# Fitting a nanobody to a nucleotidyltransferase substrate-binding protein

The site on this Aquificota nucleotidyltransferase substrate-binding protein posed a mixed chemical problem. Prolines and aromatic rings offered nonpolar surface to bury, but they lay among carboxylates, which are costly to strip of water unless a binder supplies polar partners.

Target sequence: MEKFARSFERFKKAYRKFEEVVNNPFLPDIFKDEFLIEITTKRFEYTYEALWKTIKEFLRLRGLECNSPKSCFKEAFKEGLITTEYEEVIFDMIVLRNNLVHVYDEEMAKEIYSKIEQDKFLKAFKTIINKIEEIIQNGV

Starting nanobody (VHH): DVQLQASGGGSVQAGGSLRLSCVASQNISSFHYVGWYRQVPGSQRERVALIKNGNPYYAGSVEGRFTISRDNAKNSIYLQMNNLKPEDSAVYYCRAFRSSSYWGQGTQVTVSS

Folding the sequences together gives this model.
């Protein structure tokens, strides 16, 4: 209970910080390109990590176990926490996150940055947050 | 590298109109951020209009008079400027941003009273 609640608050906070850098159209006027790339990719990373860990704690309350992002997302799909329309977006997140961990190439970082700024990732995160909040309200 | 070629500037009387064009050397459909900036000698470059993720944003001084648009099929960014004022006189620069900024060379707009 407390573990899940704390994890979910961290996920919502990470999402808001990520949304802030993606949705603010004026940041390229304020920050140098490398700073904008670093802050955006780091906030994506944090939000992704918080997401699957929140799913893990949610599933644990349902008597289900998962110990990796891929397995947690698989169980989340089975449990209807994430609808199948987001299957491609979740797969894309996994690929992009893995590339961030294994590569320090500036060109790769630029490529990842240009992809994670697309609205589809924000929409996926927000949809999952809304679904979890709906379940909490209704299943209390 | 992406090269941007700005054009369409000129001299007009107050109340007139101009349409600026910016042609990219390659496909810009992946650029979620495009914009127009302007600079008067001795001043900092200021944002005039931009499109991010399909949503336009305007400086308050030009809102209602200027319209930014893009045509990805023509690799082009446009600025329609109506009801021009002497205060709009500047060099206008187009910008495209994906992970690096690319700037056009500028086009002069001069508005006489």
């Amino acid at each position: 209970m407390e573990k899940f609640a704390r994890s979910f608050e961290r996920f919502k906070k990470a999402y808001r910080k990520f949304e802030e850098v993606v949705n603010n159209p004026f940041l390229p006027d304020i920050f140098k390109d490398e700073f904008l790339i670093e802050i955006t990719t780091k906030r994506f990373e944090y939000t992704y990590e918080a997401l699957w860990k929140t799913i893990k704690e949610f599933l644990r309350l349902r008597g289900l176990e998962c110990n990796s992002p891929k397995s947690c997302f698989k169980e989340a799909f089975k449990e209807g926490l994430i609808t199948t329309e987001y299957e491609e977006v979740i797969f894309d997140m996994i690929v992009l996150r893995n590339n961030l961990v294994h590569v320090y190439d500036e060109e790769m970082a630029k490529e990842i940055y240009s992809k994670i700024e697309q609205d589809k990732f924000l929409k996926a995160f927000k949809t999952i947050i809304n679904k979890i909040e709906e379940i909490i309200q209704n299943g209390v | 590298d992406v090269q941007l070629q700005a054009s369409g500037g000129g001299s007009v009387q107050a109340g007139g109109s101009l349409r600026l064009s910016c042609v990219a050397s390659q496909n810009i459909s992946s650029f979620h951020y495009v914009g127009w900036y302007r600079q008067v000698p001795g001043s900092q470059r200021e944002r005039v209009a931009l499109i991010k993720n399909g949503n336009p944003y305007y400086a308050g001084s030009v809102e209602g008079r200027f319209t930014i648009s893009r045509d990805n099929a023509k690799n082009s960014i446009y600025l329609q400027m109506n009801n021009l004022k002497p205060e709009d006189s500047a060099v206008y620069y187009c910008r495209a941003f994906r992970s690096s900024s690319y700037w056009g060379q500028g086009t002069q707009v001069t508005v006489s009273s």

All structures and binding changes described here were computed, and none was measured in the lab. Numbering runs sequentially along each chain and follows no antibody scheme.

In the starting model, the binder's Tyr37, Arg47 and Arg95 gathered around target Asp29, while its Arg47, Leu50 and Tyr57 covered the target loop at Pro25 and Phe26. Binder Lys52 paired with target Glu117, and binder Phe97 lay against target Pro28, Asp33, Leu36 and Tyr113. Each mutant was made from the best design so far, its parent, and compared with it.

## H32N+N53L+S99G

The verdict on H32N+N53L+S99G was a predicted improvement in binding. In CDR1, His32 had rested on target Gln118, whereas Asn32 hydrogen-bonded to the backbone of target Glu117. In CDR2, Asn53 had lain against target Asp119, and Leu53 found a nonpolar partner in target Val22. Gly99 in CDR3 only brushed target Lys110, where the serine had packed.

The new contacts may have outweighed the losses, which included the backbone hydrogen bond from binder Ser101 to target Asp33. No single replacement could be credited, and all three were carried forward.

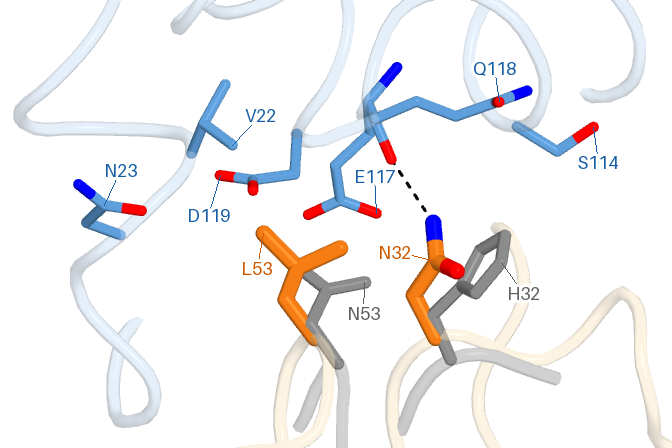
N53L and H32N near target Val22, Glu117, Gln118 and Asp119, with old side chains gray, new ones orange and target residues blue. The close-ups each come from a single predicted structure, whose polar contacts are dashed; a bond that most other predictions lack is treated as absent in the text.

## F97Y+S101A

For F97Y+S101A, predicted binding went up. Tyr97 in CDR3 kept the ring contacts with target Pro28, Leu36 and Tyr113, and also packed against and hydrogen-bonded to target Asp33. Ala101 had no lasting contact, but Ser101 had only grazed Asp33. Elsewhere, binder Tyr33 gained a hydrogen bond to target Glu117.

A phenol suits a nonpolar patch with a carboxylate at its rim, so the new hydroxyl was a plausible contributor, though it was not tested alone. This mutant became the parent.

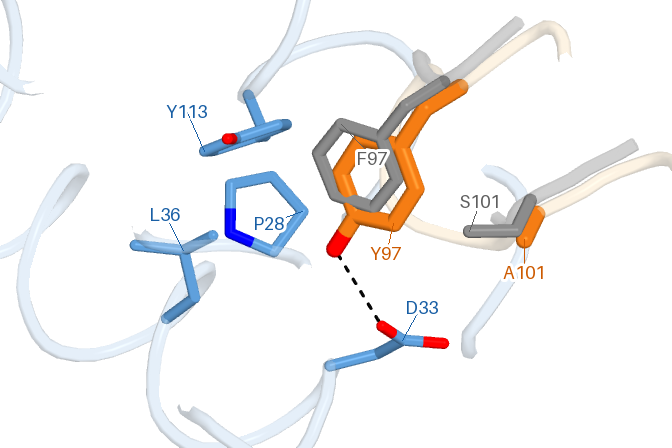
F97Y and S101A with target Pro28, Asp33, Leu36 and Tyr113.

## S30Y+L50V

S30Y+L50V seemed to diminish modelled affinity sharply. Leu50 in CDR2 had packed against target Phe26, but the shorter valine lost that ring and only skimmed Pro25. Binder Tyr57 also came off Phe26, and binder Tyr33 traded its hydrogen bond to target Glu117 for one to the Pro25 backbone.

In CDR1, Ser30 had just reached target Ser114, and Tyr30 found no steady partner. Uncovering Phe26 was a likely cost, although an effect of Tyr30 could not be excluded. The parent was kept.

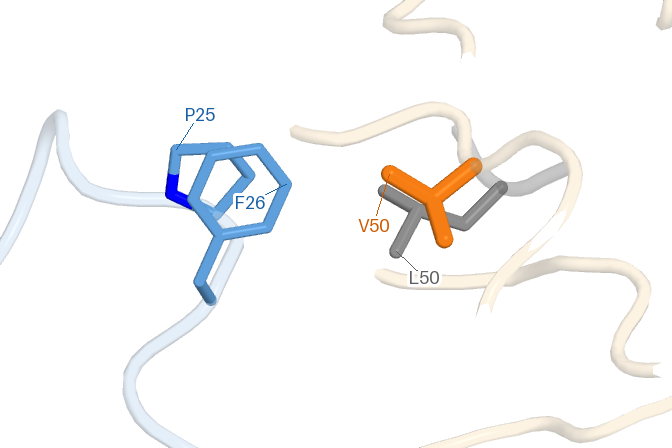
L50V beside target Pro25 and Phe26.

## K52M

K52M left predicted affinity severely compromised. Lys52 in CDR2 had packed against target Pro25, hydrogen-bonded to the Val22 backbone and formed a salt bridge with Glu117. The mutant could not be placed reliably on the target. Methionine has similar reach but no charge or side-chain donor, so the ammonium group was probably what mattered. Lysine stayed.

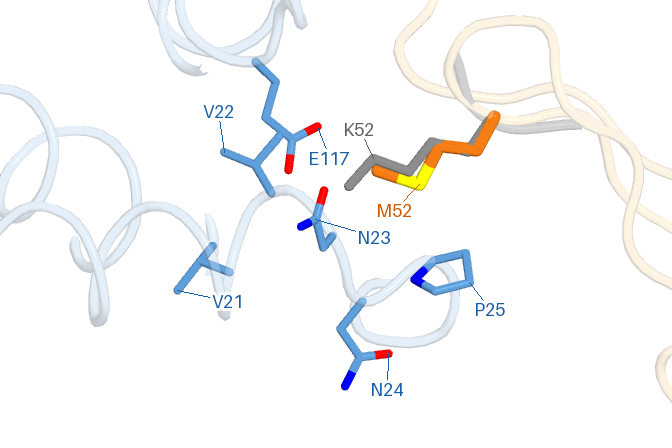
K52M laid onto the parent's pose, near target Val22, Pro25 and Glu117.

## S30Q

With S30Q, the modelled complex seemed more tightly bound. Ser30 had made only glancing contact with target Ser114, and Gln30 made no persistent contact at all. The contacts therefore did not explain the gain from this CDR1 replacement, which was carried forward.

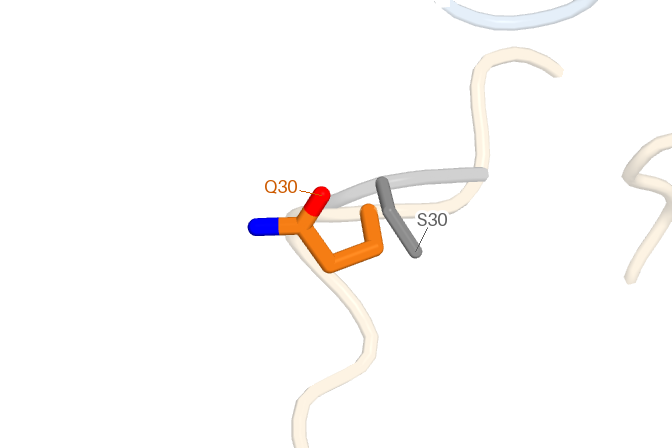
S30Q, with no target residue close enough to be drawn.

## L50R

With L50R, computed binding deteriorated greatly against the parent. Leu50 had given target Phe26 a compact hydrocarbon partner, and the mutant yielded no trustworthy pose in which to read new contacts. A long, charged side chain was presumably hard to accommodate there, especially with binder Arg47 already on the same ring. Leucine was retained.

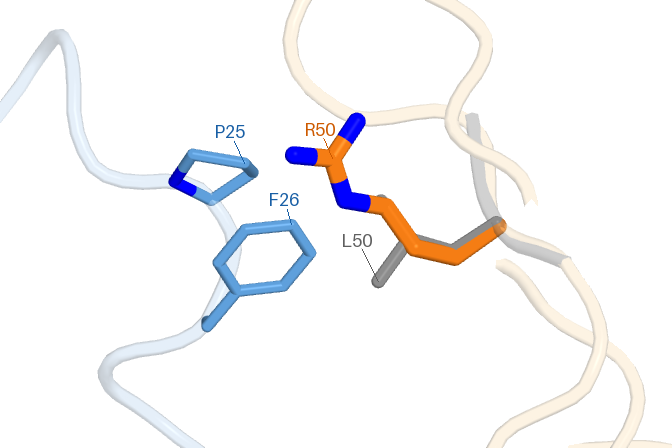
L50R superimposed on the parent's pose beside target Pro25 and Phe26.

## L50I+Y97Q+R98K

L50I+Y97Q+R98K was predicted to be a badly impaired binder. Ile50 packed against target Pro25 instead of Phe26, and binder Tyr57 again lost Phe26. Valine had behaved similarly, suggesting that β-branching at position 50 fitted this loop poorly.

In CDR3, Gln97 kept target Pro28 but gave up the tyrosine's packing on Tyr113 and its hydrogen bond to Asp33. Lys98, like the arginine, scarcely touched target Ser114. Either loss of aromatic packing could have hurt, and none of the replacements was kept.

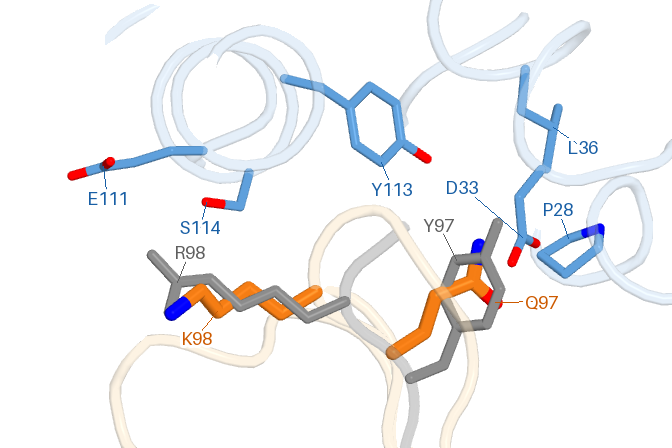
Y97Q and R98K with target Pro28, Asp33, Tyr113 and Ser114.

## G99E+S100R

The call for G99E+S100R was that predicted binding fell steeply. In the parent, these small CDR3 residues had lightly touched target Asp33 and Lys110. No dependable pose emerged for the mutant. Large charged side chains may have crowded the approach or met like charges, or the loop may have needed glycine's backbone freedom. The parent stood.

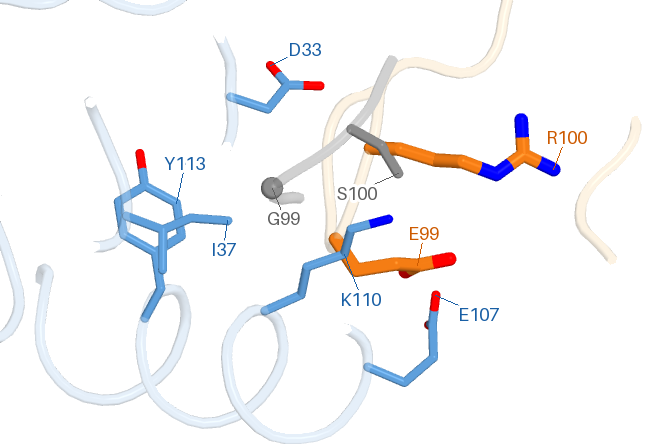
G99E and S100R laid onto the parent's pose, near target Asp33, Ile37, Glu107 and Lys110.

## Y57M+Y97T+A101R

Y57M+Y97T+A101R appeared to weaken computed affinity greatly. It removed the CDR2 ring that covered target Pro25 and Phe26, along with the CDR3 ring that spanned target Pro28, Asp33 and Tyr113. It also put arginine where Ala101 had merely brushed Asp33. The mutant's placement was too uncertain to assign contacts, but the loss of both rings was a reasonable suspect. It was set aside.

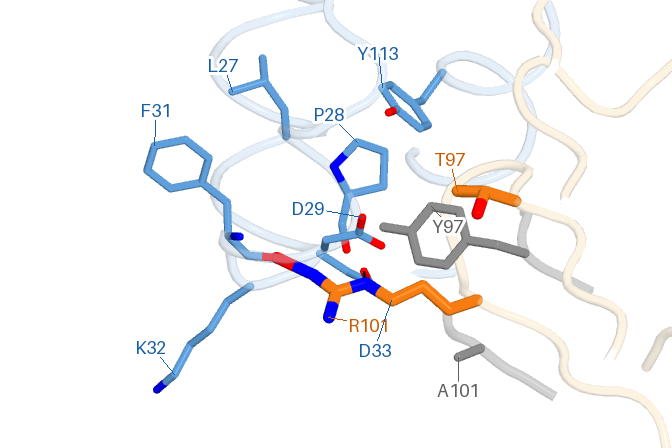
A101R and Y97T near target Pro28, Asp29, Asp33 and Tyr113.

## N32F

For N32F, expected affinity was heavily compromised. In this parent, Asn32 had hydrogen-bonded to the backbone of target Ser114 and Glu117. Phe32 packed against those residues and Tyr113, but its ring could not replace the bonds. Even a new salt bridge from binder Arg98 to target Glu111 did not compensate. This part of the target apparently preferred a small polar partner to added bulk, and Asn32 remained.

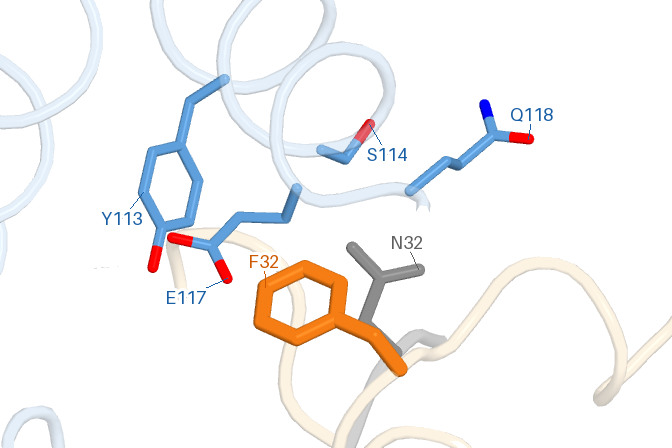
N32F with target Tyr113, Ser114, Glu117 and Gln118.

## N32H+N55K+Y57W

With N32H+N55K+Y57W, the predicted complex seemed far more loosely bound. Restoring His32 removed the amide that had bonded to the target backbone. In CDR2, Lys55 replaced an asparagine that hardly reached target Asp119, and Trp57 enlarged the ring that had lain on target Pro25 and Phe26. Lost hydrogen bonds or crowding were both possible, but without a reliable pose or separate mutants the cause stayed open. The parent was unchanged.

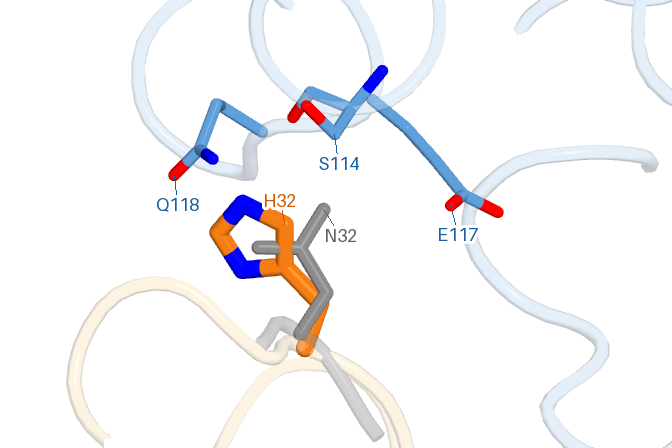
N32H superimposed on the parent's pose beside target Ser114, Glu117 and Gln118.

## L53P

With L53P, modelled binding fell far below the parent's. Leu53 by then rested against target Gln118, and the mutant had no convincing bound arrangement. Proline restricts the backbone and removes its amide hydrogen, so it may have distorted CDR2 immediately beside binder Lys52. Leucine was kept.

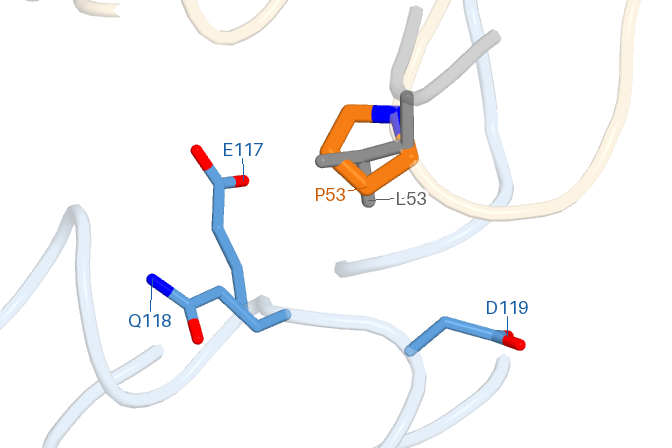
L53P near target Glu117, Gln118 and Asp119.

## K52M+L53E+R98H

The verdict on K52M+L53E+R98H was a much poorer predicted binder. As with K52M alone, the lysine that had paired with target Glu117 was gone and no firm pose was found. Glu53 may have added repulsion near target Glu117 and Asp119, while His98 replaced an arginine with only faint contacts to target Lys110, Glu111 and Ser114. K52M could have accounted for the result by itself, so the other replacements were hard to judge. None went forward.

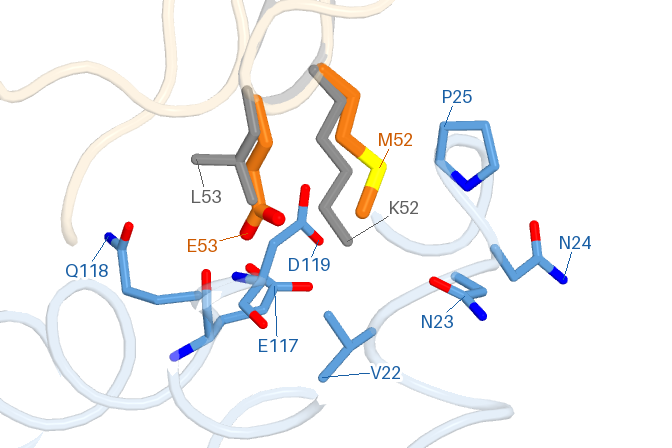
K52M and L53E laid onto the parent's pose, near target Val22, Pro25, Glu117 and Asp119.

## Y33V

For Y33V, computed binding rose. Tyr33 in CDR1 had packed against target Pro25, Pro28 and Glu117 and hydrogen-bonded to that glutamate, whereas Val33 only grazed the prolines. Its neighbor Asn32 rearranged, giving up its bonds to the target backbone to pack on Tyr113 and Ser114 and hydrogen-bond to the Glu117 side chain.

Removing the ring may have let the asparagine settle into a better position. Despite its contacts, the tyrosine had been dispensable in the model, and this mutant became the parent.

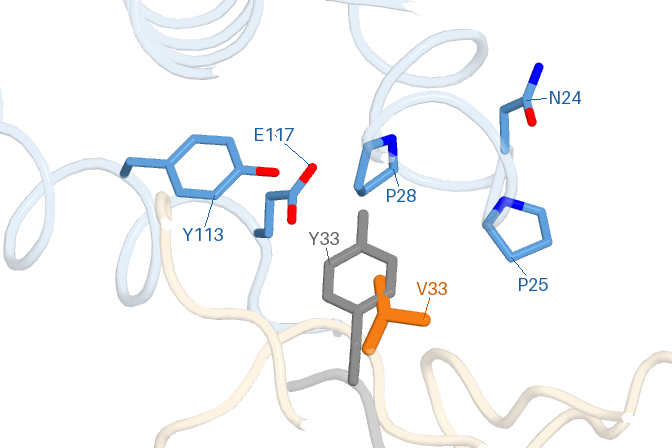
Y33V with target Pro25, Pro28, Tyr113 and Glu117.

## Y57L

Y57L seemed to reduce predicted affinity drastically. Leu57 still packed against target Pro25 and Phe26, as the CDR2 tyrosine had, and binder Val33 gained packing on Pro25, so the contacts alone did not explain the drop. A flat aromatic face may have matched those rings better than a branched aliphatic chain could. Tyr57 stayed.

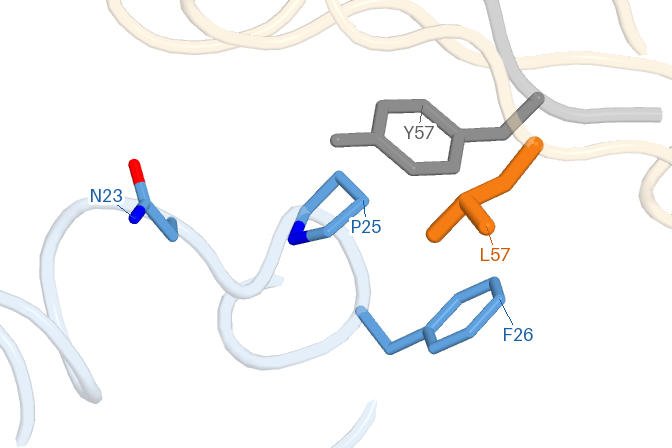
Y57L beside target Asn23, Pro25 and Phe26.

## N32F+L53R+Y97F

N32F+L53R+Y97F left modelled affinity seriously compromised. Where Leu53 had simply packed on target Asp119, Arg53 added salt bridges to Glu117 and Asp119 and hydrogen bonds to Asn23 and the Glu117 backbone. However, Phe32 lost the asparagine's hydrogen bond to target Glu117, and Phe97 lost the tyrosine's to target Asp33.

N32F had already been harmful alone in an earlier parent, making it a likely contributor. Whatever the arginine offered did not rescue the combination, and the parent was retained.

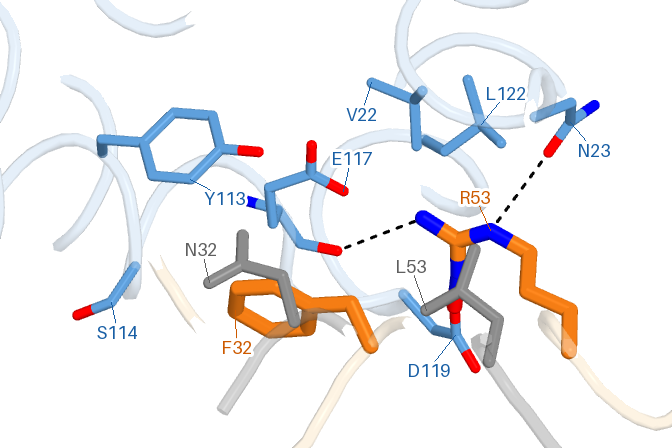
L53R and N32F with target Asn23, Tyr113, Ser114, Glu117 and Asp119.

## The final design and what the target favored

The best design was the Y33V mutant, which carried S30Q+H32N+Y33V+N53L+F97Y+S99G+S101A relative to the start. It was predicted to bind far better than the starting nanobody, and its interface was modelled with confidence.

Final sequence: DVQLQASGGGSVQAGGSLRLSCVASQNISQFNVVGWYRQVPGSQRERVALIKLGNPYYAGSVEGRFTISRDNAKNSIYLQMNNLKPEDSAVYYCRAYRGSAYWGQGTQVTVSS

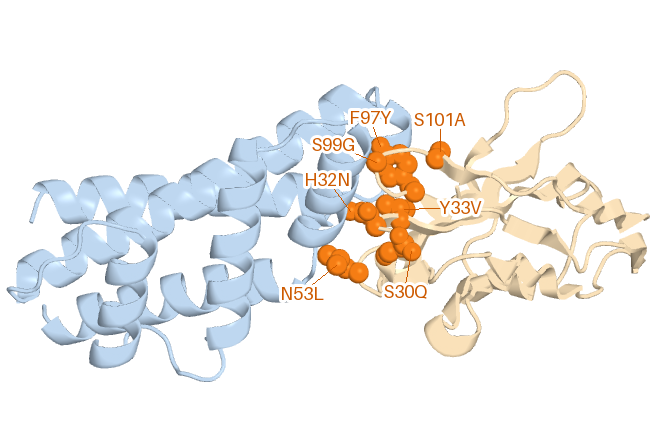
The whole final complex, with the target pale blue, the binder pale orange and side chains that differ from the start as orange spheres.

The predictions favored a binder that covered the target's exposed rings while giving the nearby carboxylates polar partners. Against target Pro25 and Phe26, that meant leucine at binder position 50 and tyrosine at 57. Target Glu117 was best served by a positive lysine at 52 and a small amide at 32. Tyrosine at 97 did both jobs, covering target Pro28, Leu36 and Tyr113 while bonding to Asp33.

Binder Tyr37, Arg47 and Arg95 still held target Asp29, although they were never varied. In CDR3, Arg98 ended in a salt bridge with target Glu107 and Ser100 in a hydrogen bond with target Lys110. The models also preferred valine to tyrosine at 33 and, for no evident reason, glutamine to serine at 30.

The clearest things to avoid, each disfavored as a single replacement, were arginine at 50, an uncharged methionine at 52, proline at 53, leucine at 57 and a bulky phenylalanine at 32. Combined replacements argued more tentatively against β-branching at 50, losing the ring at 97 and placing large charged residues at 99 and 100. Added contacts alone were a poor guide to predicted binding, which seemed to depend more on matching each side chain's shape and polarity to its partner.